# Fitting a helical minibinder to pseudoazurin

How does a small protein grip a patch of methionines, prolines and other hydrophobic residues interspersed with polar and charged groups? Covering the nonpolar parts releases water, but burying a polar group without a partner carries a cost. This is the problem posed by our site on a gammaproteobacterial pseudoazurin.

Target sequence: MSSISLRGAILALAMASTSALAADHEVKMLNQGKDGMMTFEPGFLNVAAGDTVTFLPTDMAHNTHSVLSPAEGATWNGSMGEKITVTLNKEGVYLYQCDPHLPLGMVGVIQVGEASNLKDAKKHAEGMNDRIAVNKERLQQYLGLVK

Starting binder, 71 residues: MSEEEVRRILEEILRMYKSMLEKAESPEEAEEIYKKFKKAMKAFEKLYPGVKVSGFLKEMLRDILRVLRRF

Predicted starting complex, target first:
């Protein structure tokens, strides 16, 4: 007859703890970026639920304003030149823009986990594109990166 | 957004498009830059109906005519 020590089982369980691994991401607001003029860089982000995104006013004449979020997802409406940080706890696709530069295609897409609202996001993006004159393909290119 | 804030943004856009126009390497490139600028002014006028864009359009027209003479 062999018995496993209760102290040995407790010690093994105590060694299993890990820290939460929420990551911090940065998006620059730029007059000129890799994707052309009036850009969020990167324009597409794929992040995990619980991650943060910080919008950096690298060039000062921009804001970040969420215009579509999944149900109960975060929303934000930054002032011009404001550095803001948002925590993204709800999975789905988020669409955002720079308000004065929407006609120039200053838009971005964040995917958080599963993109369950992708159909709604694509529909909303069609309406946004009616307001875009320059870089009109940009929003759809970013949405095409959603997995 | 105030009329002054919108005008300042339009001045920034004008400076950016004038810089692009100066660097244009063909008449076709210059004309495309000018077309995109006109579309941007029209879209801004639609979004902010109290803001007049005619001065910005006139200035860009003068610049495109000057640049096209180089070719």
């Amino acid at each position: 007859m062999s018995s496993i020590s209760l102290r040995g089982a407790i010690l093994a369980l105590a060694m299993a703890s890990t820290s939460a691994l929420a990551a911090d991401h940065e998006v620059k607001m730029l007059n000129q970026g890799k994707d052309g003029m009036m850009t969020f860089e990167p324009g597409f982000l794929n992040v995990a639920a619980g991650d943060t995104v910080t919008f950096l006013p690298t060039d000062m004449a921009h804001n970040t304003h969420s215009v579509l979020s999944p149900a109960e997802g975060a929303t934000w409406n930054g002032s011009m030149g404001e550095k803001i940080t948002v925590t993204l706890n709800k999975e789905g696709v988020y669409l955002y823009q720079c308000d004065p530069h929407l006609p120039l295609g200053m838009v971005g897409v964040i995917q958080v986990g599963e993109a369950s609202n992708l159909k709604d996001a694509k529909k909303h993006a069609e309406g946004m594109n009616d307001r875009i004159a320059v870089n009109k393909e940009r929003l759809q290119q970013y949405l095409g990166l959603v997995k | 957004m105030s009329e002054e804030e919108v005008r300042r943004i339009l001045e920034e856009i004008l400076r950016m498009y004038k810089s692009m126009l100066e660097k244009a390497e063909s008449p076709e490139e210059a004309e495309e830059i000018y077309k995109k600028f006109k579309k941007a002014m029209k879209a801004f006028e639609k979004l902010y109906p109290g803001v007049k864009v005619s001065g910005f359009l006139k200035e860009m027209l003068r610049d495109i005519l000057r640049v096209l003479r180089r070719f």

All structures and binding outcomes here are computed, not measured. Every mutation is in the binder, and each variant is compared with the reference, the best design so far. The starting design is the first reference and has no reliably predicted pose on the target.

## The binder's first and second helices

Problem: Do Glu12Lys, Lys36Arg and Ala40Leu improve binding?

Solution: No, they make predicted binding worse. They reverse a charge in helix 1, and swap a cation and add bulk in helix 2. Neither design docks convincingly, so contacts cannot say why.

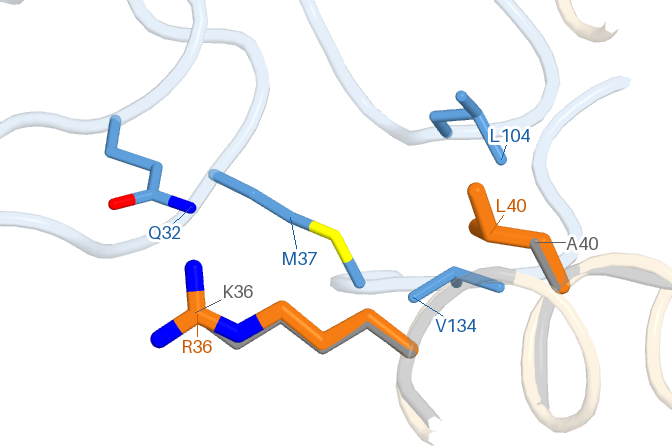
Ala40Leu and Lys36Arg near target Gln32, Met37, Leu104 and Val134, with the old binder overlaid on the new pose (old side chains gray, new orange, target blue). The close-ups each come from a single predicted structure, whose polar contacts are dashed; only those that persist from model to model count as bonds in the text.

Problem: Could Met16Arg, Tyr17Ile and Lys46Glu weaken the interaction?

Solution: Yes, they are predicted to weaken it. Helix 1 gains a charge and loses a ring, and helix 2 has a charge reversed. The pose stays uncertain, and we discard the variant.

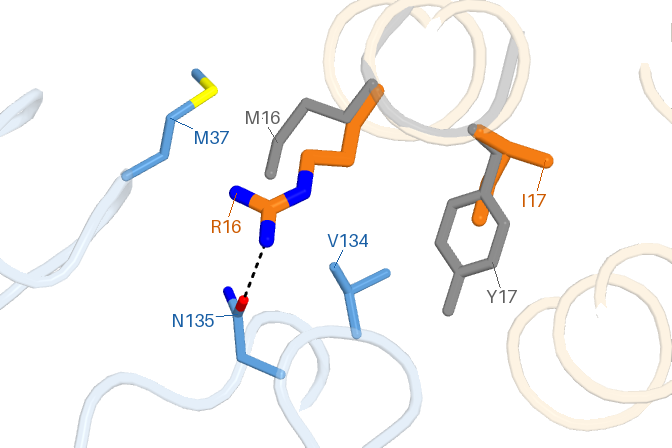
Met16Arg and Tyr17Ile near target Met37, Val134 and Asn135, with the old binder overlaid on the new pose.

Problem: Do Tyr17Val, Lys39Ile and Ala40Thr make the binder stick better?

Solution: No, modelled binding is worse. All three new side chains are beta-branched, which helices tend to disfavor, though that explanation is only a guess.

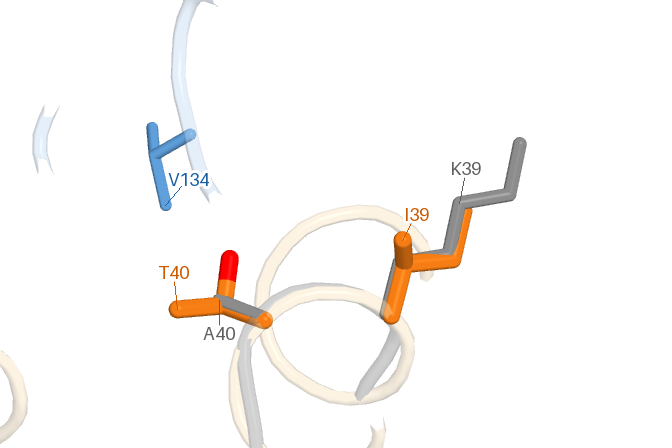
Ala40Thr and Lys39Ile near target Val134, with the old binder overlaid on the new pose.

Problem: Does Phe44Gly strengthen the binder's hold?

Solution: No, predicted binding gets weaker. Glycine removes a large hydrophobic side chain and may loosen helix 2. We have no trustworthy contacts to compare.

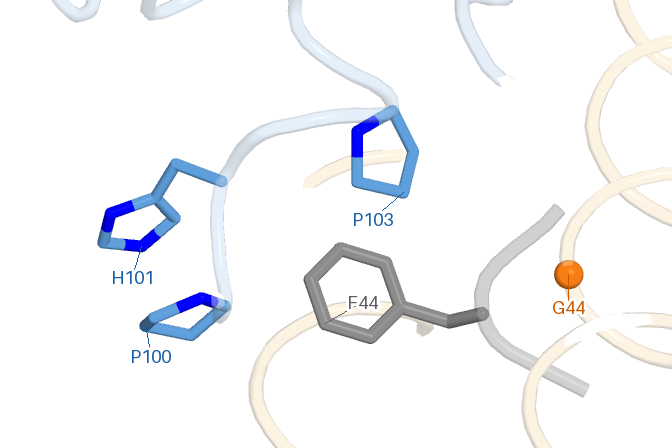
Phe44Gly near target Pro100, His101 and Pro103.

Problem: What is the binding outcome of Ile9Arg?

Solution: A predicted reduction. A charge replaces a hydrophobic side chain in helix 1 and could be costly to bury, but the binder's placement remains unresolved.

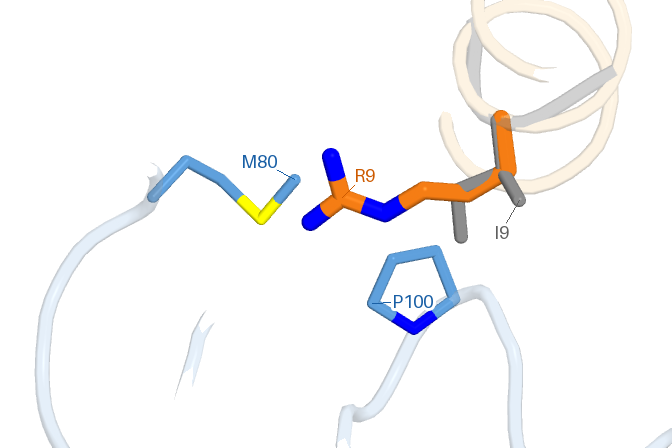
Ile9Arg near target Met80 and Pro100, with the old binder overlaid on the new pose.

Problem: Which way does binding move with Ile13Lys, Leu47Asp and Tyr48His?

Solution: Downward, in the prediction. Each helix trades a hydrophobic residue for a charge, and the loop after helix 2 gets a smaller, more polar ring. No dependable pose shows which matters.

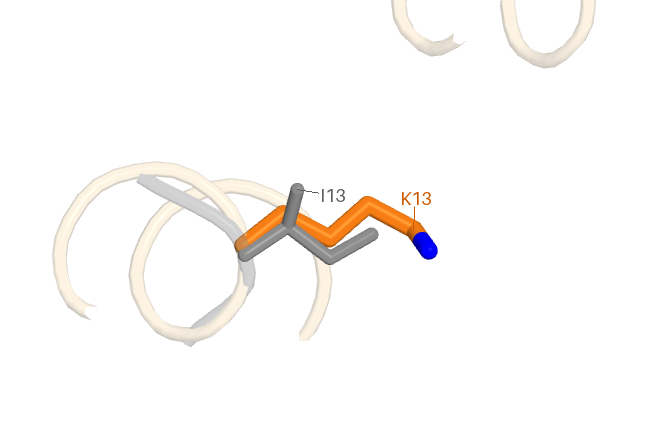
Ile13Lys, with the old binder overlaid on the new pose and no target residue close enough to draw.

Problem: Does Tyr17Leu improve binding?

Solution: No, computed binding worsens. This is the third aliphatic replacement here to lose, and the only one made alone. Position 17 may prefer a ring, although no reliable contacts show it.

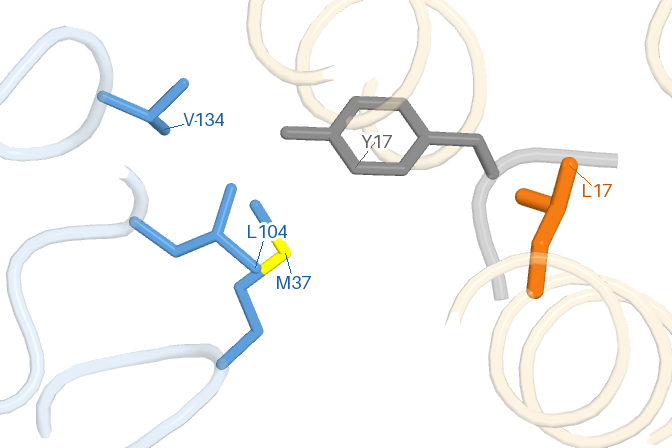
Tyr17Leu near target Met37, Leu104 and Val134.

Problem: Could Glu12Ile, Ala40Ser and Phe44Ile weaken the interaction?

Solution: Yes, that is the prediction. Position 44 stays hydrophobic but loses its ring, while 12 loses a charge and 40 gains a hydroxyl. Without a settled pose, their effects cannot be separated.

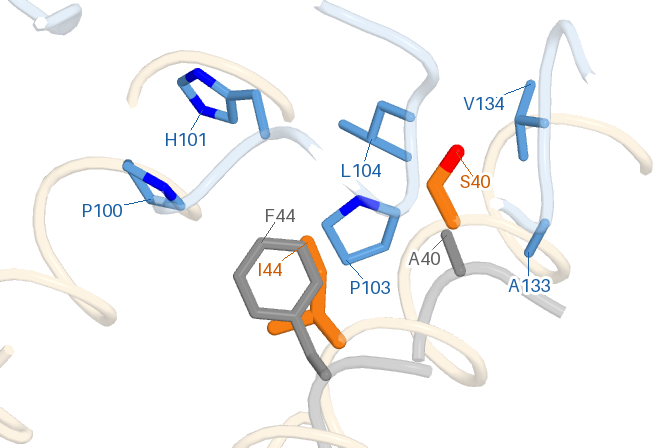
Phe44Ile and Ala40Ser near target Pro100, Pro103, Leu104 and Val134.

Problem: Do Glu12Tyr, Met20Leu and Tyr48His make the binder stick better?

Solution: No, binding is expected to worsen. Helix 1 gains a ring and a branched side chain, and the loop again receives histidine. No defined interface emerges to explain the loss.

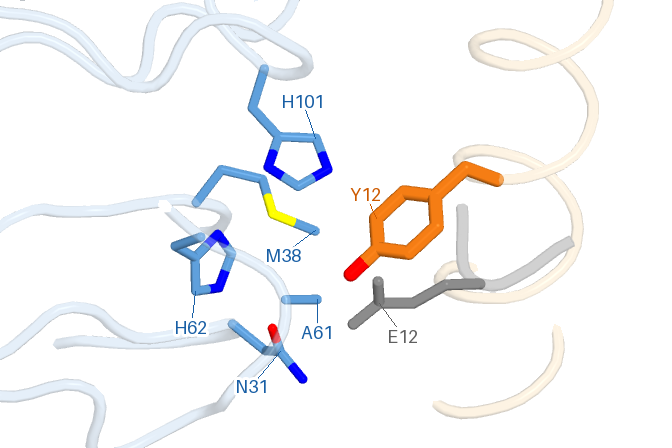
Glu12Tyr near target Asn31, Met38, His62 and His101.

Problem: Do Met16Ala, Ala40Gly and Lys46Arg strengthen the hold?

Solution: No, modelled binding gets weaker. Two side chains shrink, perhaps costing packing surface or helix stability. Docking is still doubtful, and the start remains the reference.

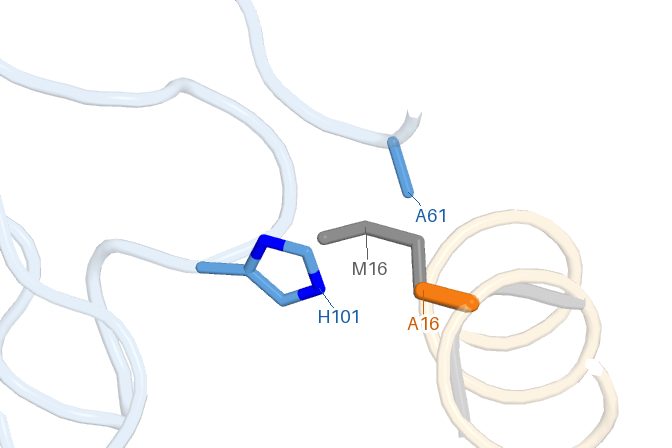
Met16Ala near target Ala61 and His101, with the old binder overlaid on the new pose.

## Around the target's Met37 and Pro100

Problem: What is the binding outcome of Met20Leu, Lys36Gln and Phe44Tyr?

Solution: A large predicted improvement, and this variant becomes the reference. We now have a credible pose. Binder Leu20 rests on target Met37, and binder Gln36 grazes target Val134. Binder Tyr44 lies against target Pro103 and Leu104 and hydrogen-bonds to the backbone of Pro100.

Tyrosine keeps phenylalanine's ring and adds a hydroxyl that can reach a backbone carbonyl, which plausibly helps fix the binder's orientation. Still, the three mutations arrive together, so none earns the credit alone.

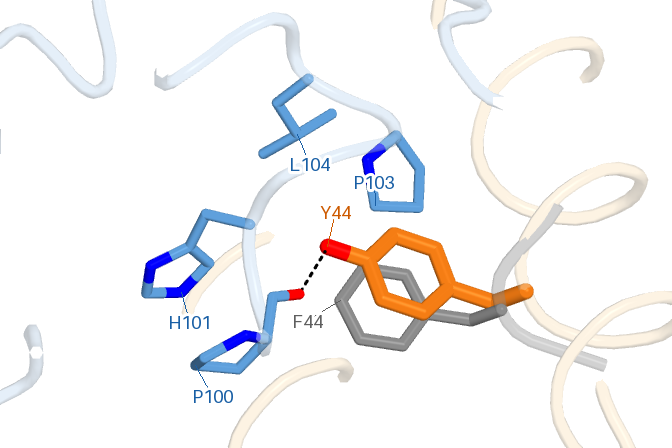
Phe44Tyr near target Pro100, His101, Pro103 and Leu104.

Problem: Which way does binding move with Leu20Tyr?

Solution: Predicted binding stays about the same. Tyr20 keeps the contact with target Met37 and adds a hydrogen bond to target Gln32, but binder Tyr44 loses touch with target Leu104. The changes may cancel, or the new bond may be worth little more than those it replaces with water. We keep Leu20.

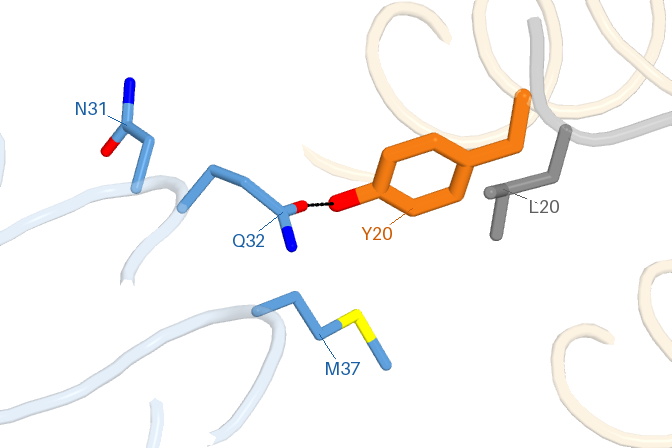
Leu20Tyr near target Asn31, Gln32 and Met37.

## From the target's His101 to Arg131

Problem: Do Glu12Met, Met16His and Ala43Leu improve binding?

Solution: No, they make predicted binding far worse. In the reference, binder Glu12 hydrogen-bonds to target His101, Met16 lies on target Asn31 and Met38, and Ala43 just brushes target Pro103 and Ala133. The variant has no reliable pose. Polar histidine may suit the methionine surface poorly, but any of the three could be responsible.

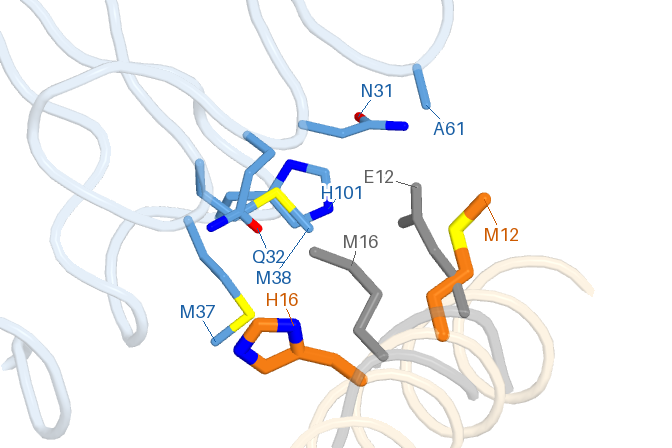
Met16His and Glu12Met near target Asn31, Met38 and His101, with the variant overlaid on the earlier pose.

Problem: Could Ala43Met weaken the interaction?

Solution: Unlikely; it is predicted to strengthen it greatly, and becomes the reference. Where alanine hardly reaches, Met43 nestles against target Pro103, Arg131 and Ala133. Binder Tyr44 gives up target Leu104 and binder Leu47 gives up target Pro103, yet this single mutation still wins.

A long, flexible side chain probably fills space that alanine leaves open. Leucine's branching may fit less well, or its companion mutations may explain that earlier loss.

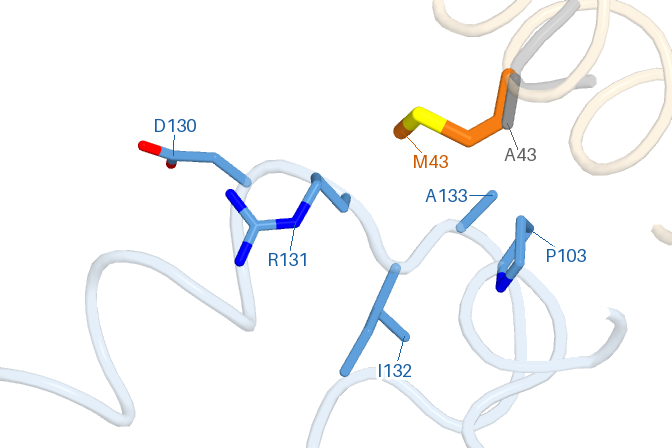
Ala43Met near target Pro103, Arg131 and Ala133.

## Across the target's Pro100, methionines and Val134

Problem: Do Met1Tyr, Glu12Asn and Gln36Leu make the binder stick better?

Solution: No, modelled binding is far worse, and the pose becomes uncertain. The mutations alter three contacts: binder Met1, at the N-terminus, on target Pro100; Glu12's hydrogen bond to target His101; and Gln36, now packed against target Val134. Leucine looks a natural partner for valine, but it does not carry this combination. The contacts identify no single culprit.

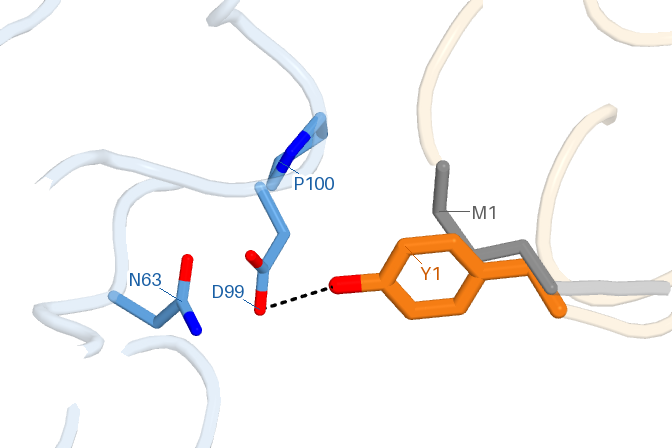
Met1Tyr near target Asn63, Asp99 and Pro100.

Problem: Do Glu12Asp, Met16Phe and Tyr17Phe strengthen the hold?

Solution: Yes, predicted binding strengthens, and all three enter the reference. Phe16 keeps methionine's contacts with target Asn31 and Met38 and extends to Gln32 and Met37. Phe17 stays on target Met37 and also reaches Leu104. Aromatic faces pack well against methionine, a likely source of the gain, though no variant isolates either ring.

The shorter Asp12 loses the bond to target His101 and finds no steady partner. Binder Met1 also leaves target Pro100, and binder Leu20 leaves target Met37. Those contacts are evidently dispensable here, so losing the His101 bond need not explain the earlier collapses.

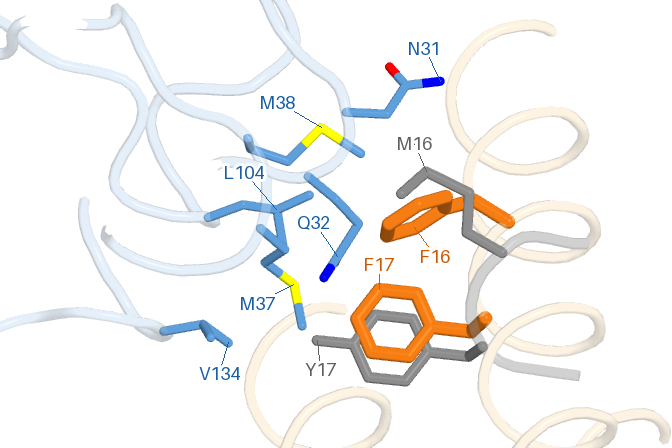
Met16Phe and Tyr17Phe near target Asn31, Gln32, Met37, Met38 and Leu104.

Problem: What is the binding outcome of Ile9Arg, Gln36Trp and Tyr44His?

Solution: A large predicted reduction, with no dependable pose left. In the reference, binder Ile9 covers target Pro100, Gln36 meets target Val134, and Tyr44 touches target Pro103 while bonding to Pro100's backbone. Arginine brings charge to a nonpolar contact, tryptophan may crowd its site, and histidine may be too short for tyrosine's bond. Any could contribute, and we keep the reference.

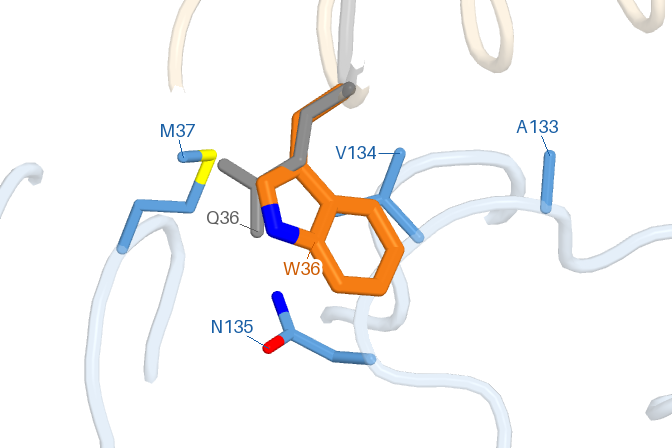
Gln36Trp near target Met37, Ala133 and Val134, with the variant overlaid on the earlier pose.

## The whole interface

The best design carries Glu12Asp, Met16Phe, Tyr17Phe, Met20Leu, Lys36Gln, Ala43Met and Phe44Tyr. It is predicted to bind far better than the start, with a confidently modelled interface.

Final sequence: MSEEEVRRILEDILRFFKSLLEKAESPEEAEEIYKQFKKAMKMYEKLYPGVKVSGFLKEMLRDILRVLRRF

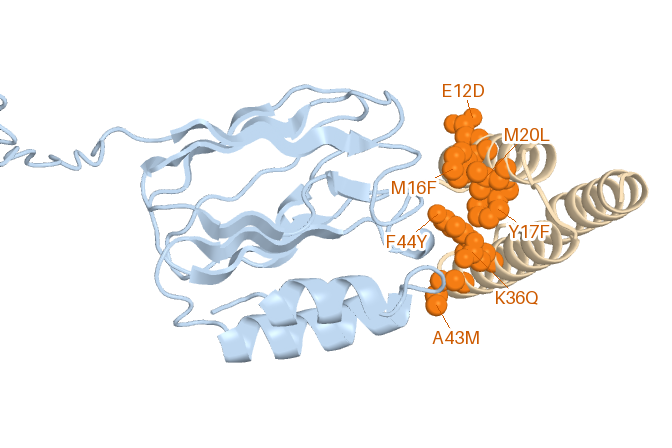
The final complex, with the target pale blue, the binder pale orange and side chains that differ from the start as orange spheres.

So what does this target want? The predictions favor a largely hydrophobic face across two helices. On helix 1, binder Ile9 covers target Pro100, and Ile13 meets target His101 and Leu104. Phenylalanines at 16 and 17 cover the target surface around Met37, Met38 and Leu104.

On helix 2, the predictions favor methionine at 43, the one gain traced to a single mutation, against target Pro103, Arg131 and Ala133. They also favor tyrosine at 44, whose ring packs on target Pro103 and whose hydroxyl can reach Pro100's backbone. Binder Gln36 lies against target Val134, and binder Leu47 against target Arg131. Position 20 tolerates leucine or tyrosine, and position 12 need not touch the target.

The predictions disfavor charges at 9, 13, 16 and 47, aliphatic residues at 17, glycine, isoleucine or histidine at 44, and leucine or tryptophan at 36. Only Ile9Arg, Tyr17Leu and Phe44Gly lose on their own, and those comparisons lack a reliable pose, so these warnings remain provisional.